# Reading a Cupin Surface: An Antibody Fv Against a Strand-and-Loop Site

This site posed a mixed chemical problem. Oily side chains on the strands of the target needed greasy partners, but serines, asparagines, a lysine and exposed backbone lay close by and needed polar ones. A binder had to satisfy both without burying a charge against grease. The target was a cupin domain-containing protein from Bryobacterales, and cupins are known for their compact β-barrel fold. The binder was an antibody Fv, made of VH and VL.

Everything here, the structures as well as the binding outcomes, was computed; nothing was measured.

Target sequence: MSEKYIFVNDLKDHSPLPENGILSRTLQNDTRTKVIQFTFAPGQELSAHTAPMPATIYIVSGEATLRLGEDTMEAAEGAFAYMTPLLEHGIQAKSEVVMLLTMIKNPPADPKP

Starting Fv: VH: QVQLVQSGAEVKKPGSSVKVSCKASGGTSSNLILSWVRQAPGQGLEWMGWIIVIIQAANYAQKFQGRVIITADESSNTAYMELNSLKSEDTAVYYCAKLMDFSAGSDYFFWGGPLDIWGQGTMVTVSS VL: DIVLTQTPLSLPVSLGDQASISCRSSQSLVDSNGNTQLHWYLQKPGQSPKLLIYKVSNRFSGVPDRFSGSGSGTDFTLKISRVEAEDLGVYFCSQNVKSSYTTFGAGTKLELK

In silico complex, binder last:
């Protein structure tokens, strides 16, 4: 984006209903940050997996089961999770779920003198 | 037209590892979900896992959990499958295949459906 | 896990014959949105698999209309109305009711008598 900000008044607004899968909408993607909205059809999941960067999950609407490492949480609207790099995690939608994912990219370290 | 081009054949010794690449080119979709499927000689197809490239998130079939690592480089549209602790039973052709995707609305991409485009396959031979 | 059982495993035919291949699932392949996630692939000798039919009965782009799919719930059939030489090979059924997990049938080899 060439602007100073993005603004979405309601992330649920005009979201298409996914069939058997997951819909995504990229809200921001730059060298430091990626922000993606996901919509899960009921029963869809991202099984246990890891990612190389820290991330947050925010449940905008719906009901889901979150796995965070070895812990399992029931999550609904308003649920928030911060995940350190390489934490094994997953999500299973019990209803239609709208989820906001923010990924914090790791820029290259400064070169050593 | 999306095309999937895989790295060349490999011969490996038991106990070693192999890393196969799959580069996606062409087409109009910015989303890429790639599955890895293997086929031992004269055998059927065995799904190993998939990766959602834009979030670098991989899911694994239970049989391969702990032995396979699927990664991706979003900037090059390339996915990688690394299989560790190789055994003779791992001798197979390894395919990458793209999950069928299509645009849903102006900003939305749908992630679902069958495997519509397959790479050419990579023969991995594990022998002493 | 969902098991797909194909019958027969080998189907000898003469060119011009009608062929029929069965795929039976251990569980319903109907997802939470009412879509049935059963797909068919053909692997010709020396080639990668290619998608033929998705969601039971939809022919993929470029697939001749002599191929048709049918079925519901747990029982599915692929039919070829008049077998041609280019149809010889191994046919696989596949499911991904949850898009995060795929299984395949063992395959049916269509071969000349």
């Amino acid at each position: 984006m060439s602007e100073k900000y993005i603004f979405v008044n309601d992330l649920k607004d005009h979201s298409p209903l996914p069939e058997n899968g997951i819909l995504s909408r990229t809200l921001q993607n730059d060298t430091r940050t990626k922000v993606i909205q996901f919509t899960f059809a009921p029963g869809q999941e991202l099984s246990a997996h890891t990612a190389p960067m820290p991330a947050t999950i925010y449940i905008v609407s719906g009901e889901a089961t979150l796995r965070l490492g070895e812990d399992t949480m029931e999550a609904a609207e308003g649920a928030f999770a911060y995940m350190t790099p390489l934490l094994e995690h997953g999500i299973q939608a019990k209803s239609e779920v709208v989820m906001l994912l923010t990924m914090i990219k790791n820029p290259p370290a400064d070169p050593k003198p | 037209q999306v095309q999937l081009v895989q790295s060349g054949a490999e011969v490996k010794k038991p106990g070693s590892s192999v890393k196969v690449s799959c580069k996606a080119s062409g087409g109009t979709s910015s989303n890429l979900i790639l599955s890895w499927v293997r086929q031992a000689p004269g055998q059927g197809l065995e799904w190993m896992g998939w990766i959602i490239v834009i979030i670098q998130a991989a899911n694994y079939a239970q049989k391969f959990q702990g032995r396979v690592i699927i990664t991706a480089d979003e900037s090059s549209n390339t996915a990688y499958m690394e299989l560790n602790s190789l055994k003779s039973e791992d001798t197979a052709v390894y395919y990458c295949a793209k999950l069928m995707d299509f645009s849903a609305g102006s900003d939305y991409f749908f992630w679902g459906g069958p495997l519509d485009i397959w790479g050419q396959g990579t023969m991995v031979t594990v022998s002493s | 896990d969902i098991v797909l059982t194909q019958t027969p495993l080998s189907l000898p035919v003469s060119l011009g014959d009608q062929a029929s291949i069965s795929c039976r699932s251990s569980q319903s392949l109907v997802d939470s949105n009412g879509n049935t996630q059963l797909h068919w692939y053909l692997q010709k000798p020396g080639q990668s698999p290619k998608l033929l039919i998705y969601k039971v009965s939809n022919r993929f782009s470029g697939v001749p209309d002599r191929f048709s799919g049918s079925g519901s719930g747990t029982d599915f059939t692929l039919k070829i109305s008049r077998v041609e030489a280019e149809d010889l090979g191994v046919y696989f059924c596949s499911q991904n009711v949850k898009s995060s997990y795929t299984t395949f049938g063992a395959g049916t080899k269509l071969e000349l008598k």

Residues are numbered sequentially along each chain. In the starting model, CDR-H2 of VH ran along target Lys34, Ile36, Phe38 and Leu101, with VH Ile54 and Ile55 supplying the grease. CDR-H3 covered target Pro18, Ile22, Leu23 and Ser24. VL made a smaller, mostly polar contact around target Asn20 and Gln44. Each round below changed the best design so far, called the template.

## Round 1: VH p.Ile54Asp, p.Gln56Ser, p.Ala58Phe and p.Tyr108Asn

Three of these mutations fell in CDR-H2. Ile54 lay against target Ile36 while its backbone hydrogen-bonded to Lys34, Gln56 rested on Pro52, and Ala58 only grazed Ala48 and His49. The fourth, in CDR-H3, replaced Tyr108, which covered target Pro16, Leu23 and Arg25 and hydrogen-bonded to Arg25.

The combination was predicted to weaken binding, so the template stayed. Asp54 kept the backbone bond but lost Ile36, Ser56 held nothing steadily, and Asn108 kept only Leu23. Phe58 did gain His49. A likely reason is that a charged and a polar side chain replaced greasy contacts, though the four changes cannot be separated.

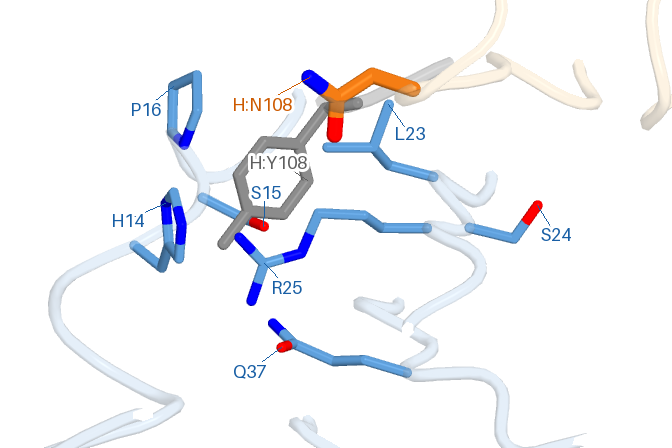
VH p.Tyr108Asn near target Pro16, Leu23 and Arg25, with the old side chain in gray, the new one in orange and the target's residues in blue. Dashes in these pictures mark polar contacts in a single prediction; some don't hold up in repeat predictions, and the text doesn't count them.

## Round 2: VH p.Asn31His and p.Phe110Arg

Asn31, in CDR-H1, had no lasting contact with the target. Phe110, in CDR-H3, sat against target Pro18, Glu19, Gly21 and Leu23.

Together the mutations were predicted to be harmless, with no real gain, and the template was kept. His31 picked up a hydrogen bond to target Ser24, while Arg110 gave up the old greasy patch and lay along Asn20. Perhaps the new polar contact offset the lost packing; the pair does not show which change mattered.

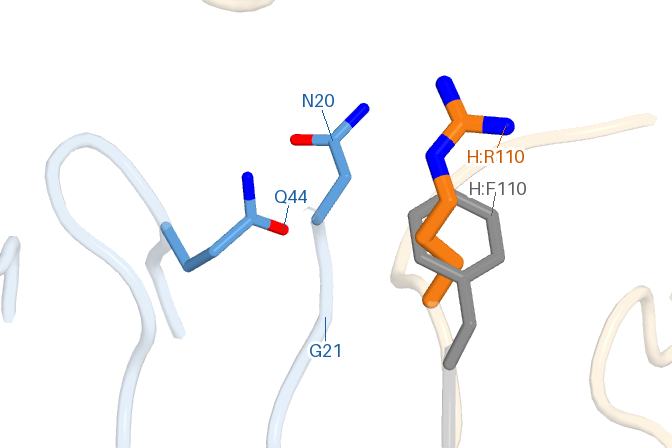
VH p.Phe110Arg, with target Asn20, Gly21 and Gln44 shown and the old binder laid onto the new pose.

## Round 3: VH p.Ala58Asn and VL p.Ser99Pro

VH Ala58 again only brushed the target. VL Ser99, in CDR-L3, hydrogen-bonded to target Gln44 through both its backbone and its side chain.

Computed binding hardly moved, and the template did not change. Asn58 still only brushed His49, and Pro99 had no steady contact at all. Proline has no side-chain group for hydrogen bonding, so that loss was unsurprising. The small effect suggests the Gln44 bonds counted for little, unless Asn58 made up for them.

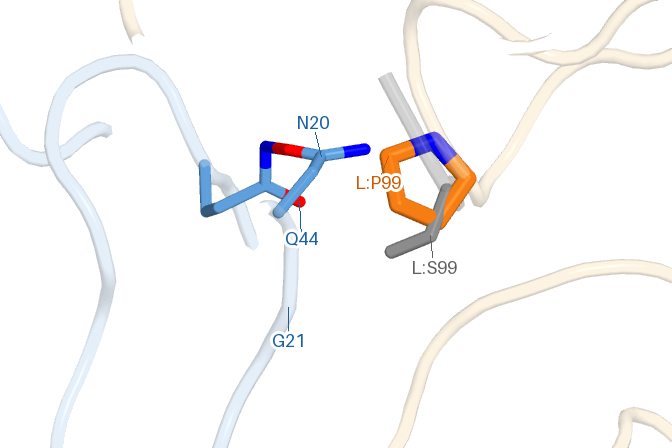
VL p.Ser99Pro beside target Asn20, Gly21 and Gln44.

## Round 4: VL p.Gln37Leu and p.Ser99Lys

Both mutations were in VL. Gln37, in CDR-L1, packed on target Asn20 and hydrogen-bonded to it; Ser99 held Gln44 as before.

The complex was expected to be about as strong as the template, which therefore remained in place. Leu37 lost Asn20, and Lys99 merely skimmed Gln44, Glu45 and Ser47. The whole binder shifted, and VH Asn31 gained a hydrogen bond to Ser24. Leucine cannot replace glutamine's polar contact, yet the prediction barely registered the loss, perhaps because the shift compensated.

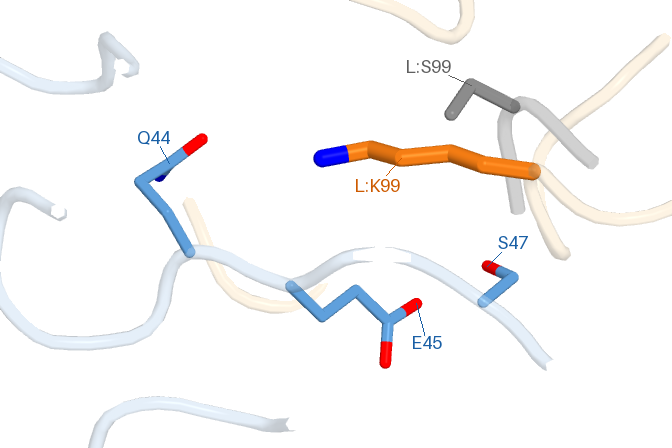
VL p.Ser99Lys near target Gln44, Glu45 and Ser47, with the old binder laid onto the new pose.

## Round 5: VH p.Ile54Phe and p.Tyr108Phe

Ile54 still covered target Ile36, with its backbone bonded to Lys34. Tyr108 still reached Pro16, Leu23 and Arg25.

This pair was predicted to be helpful and became the new template. Phe54 spread over Ser24, Ile36 and Phe38 and kept the backbone bond. Phe108 settled on Pro18 and Leu23, giving up the Arg25 hydrogen bond. The binder moved, and Ile55 lost Leu101. Larger greasy contact at position 54 probably helped, but Phe108 arrived with it and may share the credit.

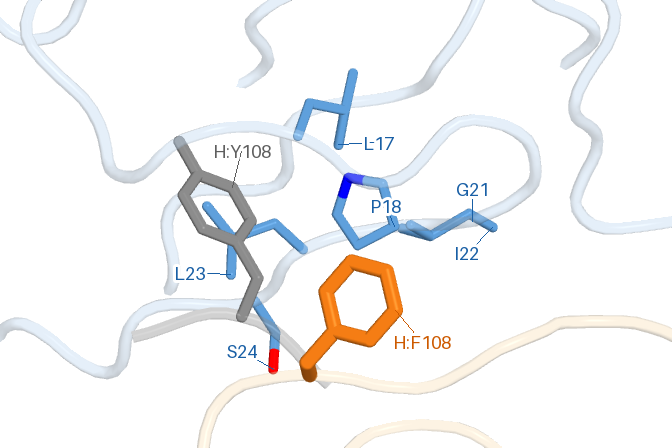
VH p.Tyr108Phe around target Pro18, Gly21 and Leu23, with the old binder laid onto the new pose.

## Round 6: VH p.Gly105Tyr and p.Trp111Glu

Both positions were in CDR-H3. Gly105 had no steady contact. Trp111, after the shift in the previous round, packed on target Leu46.

Computed binding went up, and the template now carried both mutations. Tyr105 still held nothing firmly. Glu111 stayed against Leu46 while its side chain hydrogen-bonded to both the backbone and the side chain of target Ser47. Those polar bonds are the likelier source of the gain, though Tyr105 was never tested alone.

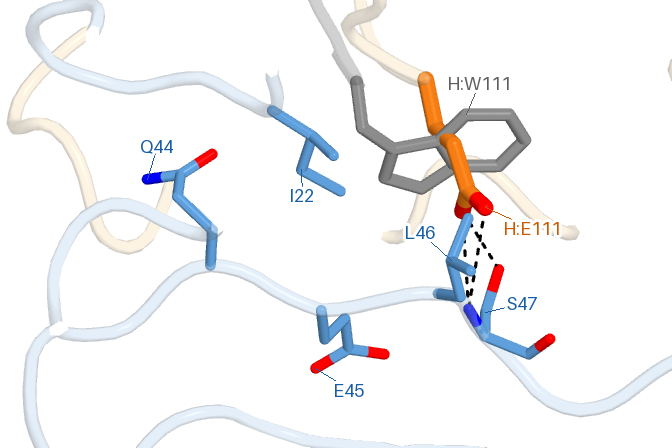
VH p.Trp111Glu with target Gln44, Leu46 and Ser47.

## Round 7: VH p.Phe54Trp and p.Ile55Phe

These neighbors in CDR-H2 both grew. Phe54 covered target Ser24, Ile36 and Phe38, and Ile55 packed on Met103.

The change was predicted to destabilize the complex severely, and the template stood. The model could not place the binder with confidence, so no new contacts can be read from it. Too much bulk side by side is a plausible cause, but only a guess.

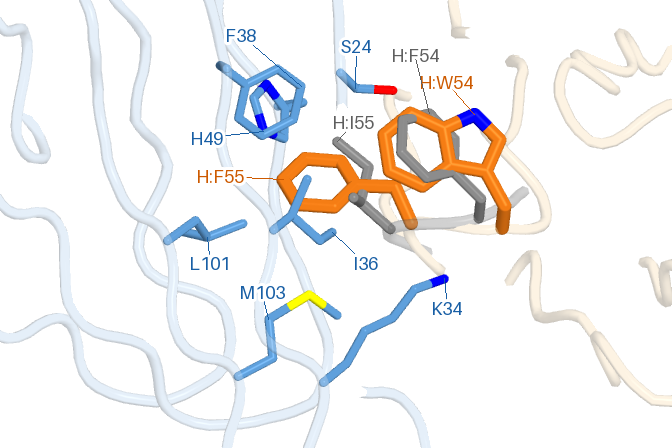
VH p.Phe54Trp and p.Ile55Phe near target Ile36, Phe38, Leu101 and Met103.

## Round 8: VH p.Phe108Asn and p.Phe109Val

In CDR-H3, Phe108 now lay on target Pro18 and Gly21. Phe109 packed on Ile22 and Leu46 while its backbone paired with that of Ile22.

The double mutant was expected to be a weaker binder, and the template was retained. Asn108 only skimmed Ile22, Leu23 and Ser24. Val109 kept the backbone pairing but lost its side-chain packing. Less greasy surface at the two positions together probably explains the drop.

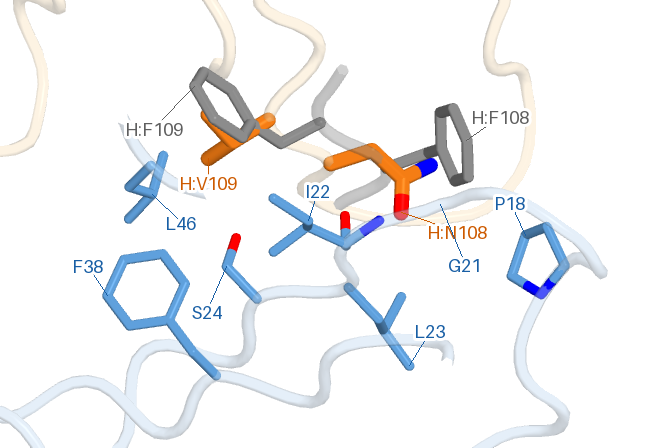
VH p.Phe108Asn and p.Phe109Val beside target Pro18, Ile22, Leu23 and Leu46.

## Round 9: VH p.Phe109Tyr and VL p.Ser100Gly

Phe109 was in the same place, paired with target Ile22 and packed on Ile22 and Leu46. VL Ser100, in CDR-L3, just touched Ser47 and Ala48.

The result was predicted to be harmful, leaving the template as it was. Tyr109 had turned to Asn20 and Gly21, and the backbone pairing with Ile22 was gone. Gly100 touched nothing steadily. Tyrosine's added polar group may have suited the greasy spot poorly, with the glycine's share unknown.

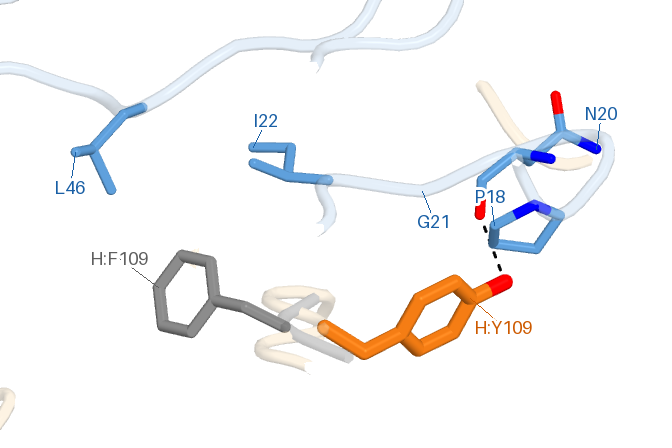
VH p.Phe109Tyr with target Asn20, Gly21, Ile22 and Leu46.

## Round 10: VH p.Asn31Tyr and p.Glu111His

Asn31 grazed target Ser24. Glu111 held Ser47 by its hydrogen bonds and packed on Leu46.

Computed binding went down, and the template kept its place. Tyr31 did gain a hydrogen bond to Ser24, but His111 only skimmed Gln44 and Glu45. Elsewhere, Asp107 lost its backbone bond to Ser24 and Phe108 lost Gly21. Losing the Ser47 bonds is the simplest explanation, with Tyr31 not excluded.

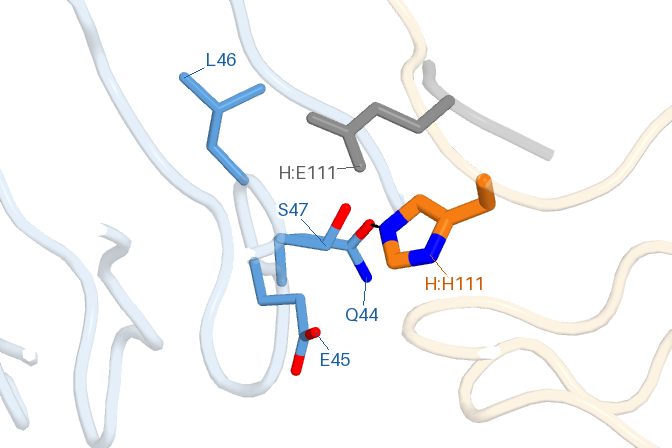
VH p.Glu111His near target Gln44, Glu45, Leu46 and Ser47.

## Round 11: VH p.Asn59Val and p.Glu111Trp

Asn59, in CDR-H2, used its side chain to hydrogen-bond to the backbone of target Ala48. Glu111 held Ser47 as before.

This variant, too, was predicted to bind less strongly than the template, which was not replaced. Trp111 made many contacts, including Ile22, Ser24, Phe38 and Leu46, but the binder shifted. Phe54 lost Ser24 and Phe38, and Ala58 lost its backbone pairing with Thr50. Valine cannot make Asn59's side-chain hydrogen bond, so two polar anchors vanished together, which probably outweighed the new packing.

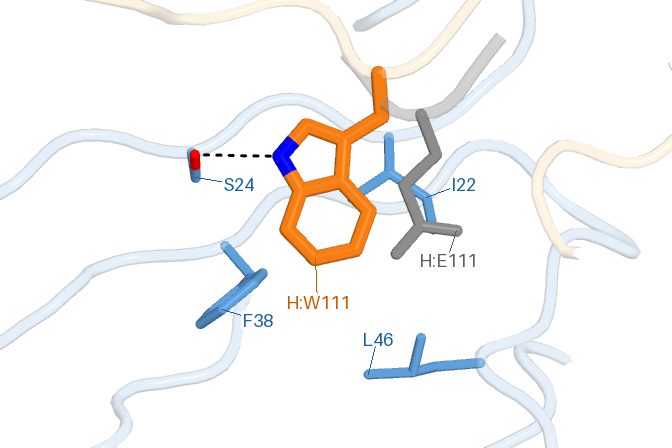
VH p.Glu111Trp with target Ile22, Ser24, Phe38 and Leu46, and the old binder laid onto the new pose.

## Round 12: VH p.Asp107Asn and p.Phe109Ile

Asp107, in CDR-H3, made backbone hydrogen bonds to target Ser24. Phe109 paired with Ile22 and packed on Ile22 and Leu46.

The pair was predicted to strengthen binding and was carried forward as the template. Asn107 kept the backbone bonds and added one from its side chain to the backbone of Ser24. Ile109 kept its pairing but now packed on Phe38, and Tyr105 reached Leu23. An extra polar bond with greasy packing preserved fits the gain, without dividing the credit.

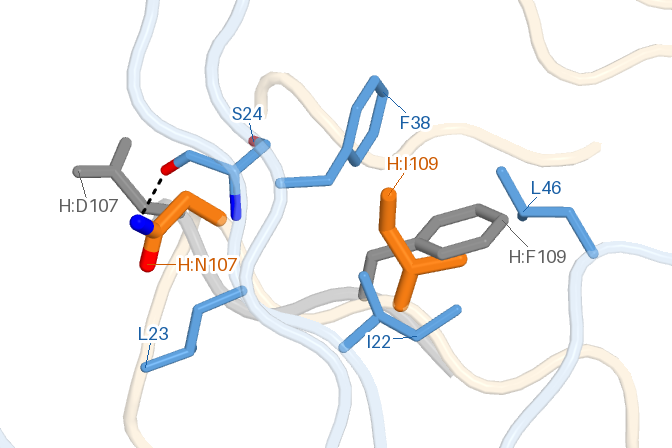
VH p.Asp107Asn and p.Phe109Ile around target Ile22, Ser24, Phe38 and Leu46.

## Round 13: VH p.Phe54Ile, p.Gln56Glu and p.Ala57Gly, with VL p.Tyr101Arg

Phe54 covered target Ser24, Ile36 and Phe38. Gln56 packed on Pro52 and Met53, and Ala57 on His49. VL Tyr101, in CDR-L3, had no steady contact.

The set was predicted to stabilize the complex, and it became the template. Ile54 kept Ile36 and the Lys34 backbone bond, Glu56 kept Met53, Gly57 only grazed the target, and Arg101 touched nothing firmly. Meanwhile Ile55 gained His49 and Leu101 but lost Met103, and Asn31 bonded to Ser24. The mutated residues mostly lost contact, so the contacts do not explain the gain.

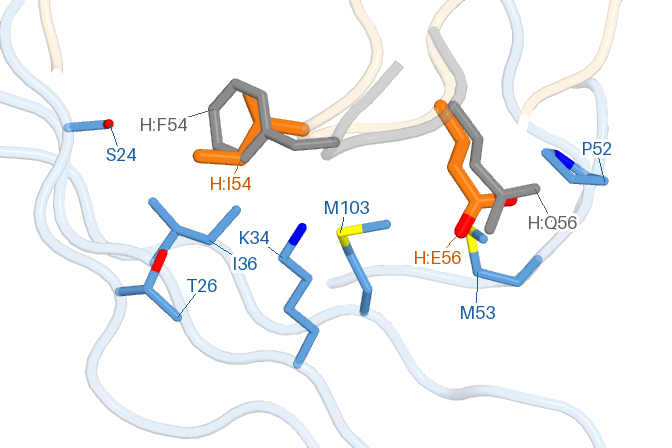
VH p.Phe54Ile and p.Gln56Glu near target Lys34, Ile36, Pro52 and Met53.

## Round 14: VH p.Phe108Tyr and p.Ile109Leu

Phe108 packed on target Pro18, Asn20, Gly21 and Leu23. Ile109 paired with Ile22 and rested on Phe38.

Computed binding was essentially level, so the template was left alone. Tyr108 kept most of the packing, and its side chain bonded to the backbone of Asn20. Leu109 kept the pairing but packed on Ile22 and Leu46 instead. Both swaps preserved size and most of the greasy character, which may be why little changed.

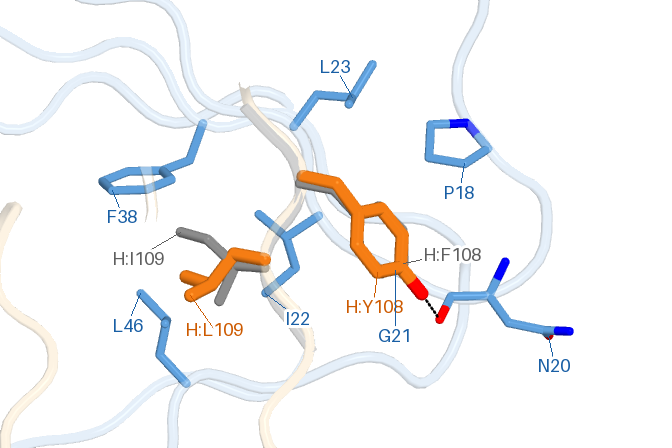
VH p.Phe108Tyr and p.Ile109Leu with target Pro18, Asn20, Ile22 and Phe38.

## Round 15: VH p.Ile54Val, p.Ile55Val, p.Ala58Val and p.Glu111Asp

Ile54 packed on target Ile36, and Ile55 on Phe38, His49 and Leu101. Ala58 paired with the backbone of Thr50, and Glu111 held Leu46 and Ser47.

The four together were expected to give a weaker binder, and the template survived. Val54 lost Ile36, Val55 lost His49, and Asp111 kept Ser47 but lost Leu46. Val58 kept its pairing. The shorter side chains at 54, 55 and 111 probably reached less of the target.

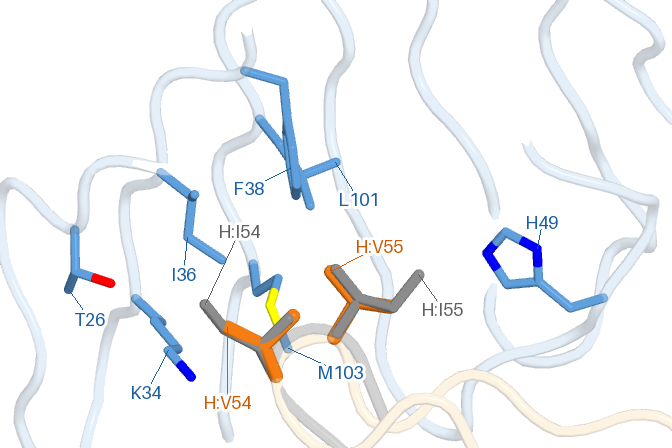
VH p.Ile54Val and p.Ile55Val beside target Ile36, Phe38, His49 and Leu101.

## What this target wants from a binder

The best design overall was the template set in Round 13, predicted to bind far more strongly than the starting Fv.

Final Fv: VH: QVQLVQSGAEVKKPGSSVKVSCKASGGTSSNLILSWVRQAPGQGLEWMGWIIVIIEGANYAQKFQGRVIITADESSNTAYMELNSLKSEDTAVYYCAKLMDFSAYSNFIFEGGPLDIWGQGTMVTVSS VL: DIVLTQTPLSLPVSLGDQASISCRSSQSLVDSNGNTQLHWYLQKPGQSPKLLIYKVSNRFSGVPDRFSGSGSGTDFTLKISRVEAEDLGVYFCSQNVKSSRTTFGAGTKLELK

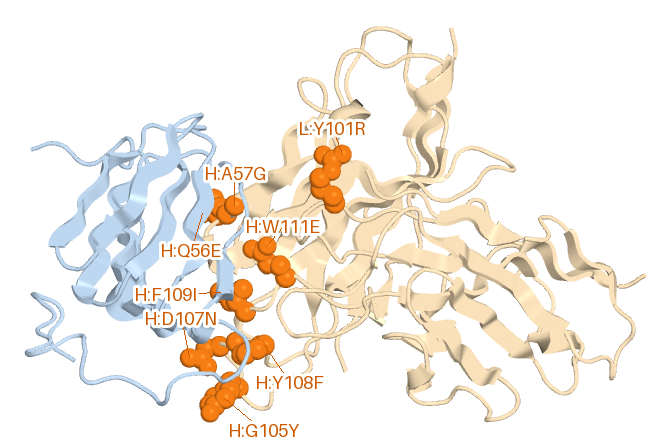
The whole final complex, with the target in pale blue, the binder in pale orange and the side chains that differ from the start as orange spheres.

The predictions favored a VH-led interface. In CDR-H2, positions 54 and 55 called for greasy side chains of moderate size against target Ile36, Phe38 and Leu101. Isoleucine served at both, and phenylalanine also worked at 54. Aspartate at 54, valine at both and the bulkier Trp54–Phe55 pair all appeared in weaker designs, always alongside other mutations. Asn59, bonded to the backbone of Ala48, looks worth keeping, though it was replaced only once and in company.

In CDR-H3, position 108 favored an aromatic residue over target Pro18 and Leu23; both designs with asparagine there fell back. Position 109 favored isoleucine or leucine, while valine and tyrosine came with losses. Asn107 suited the backbone of Ser24. Glutamate at 111 matched Ser47 and Leu46, and histidine, tryptophan and aspartate there all accompanied weaker predictions.

VH Glu74, never varied, kept a salt bridge to Lys34 from start to finish. VL mattered less: its bonds to Gln44 through Ser99 could be lost at little predicted cost, though Asn33 still reached Asn20 and Gln44 in the final model.

The things to avoid are a charge against Ile36, oversized neighbors in CDR-H2, and trading the polar hold on Ser47 for more grease. Because every round mixed mutations, these are leanings to test one residue at a time, not settled rules.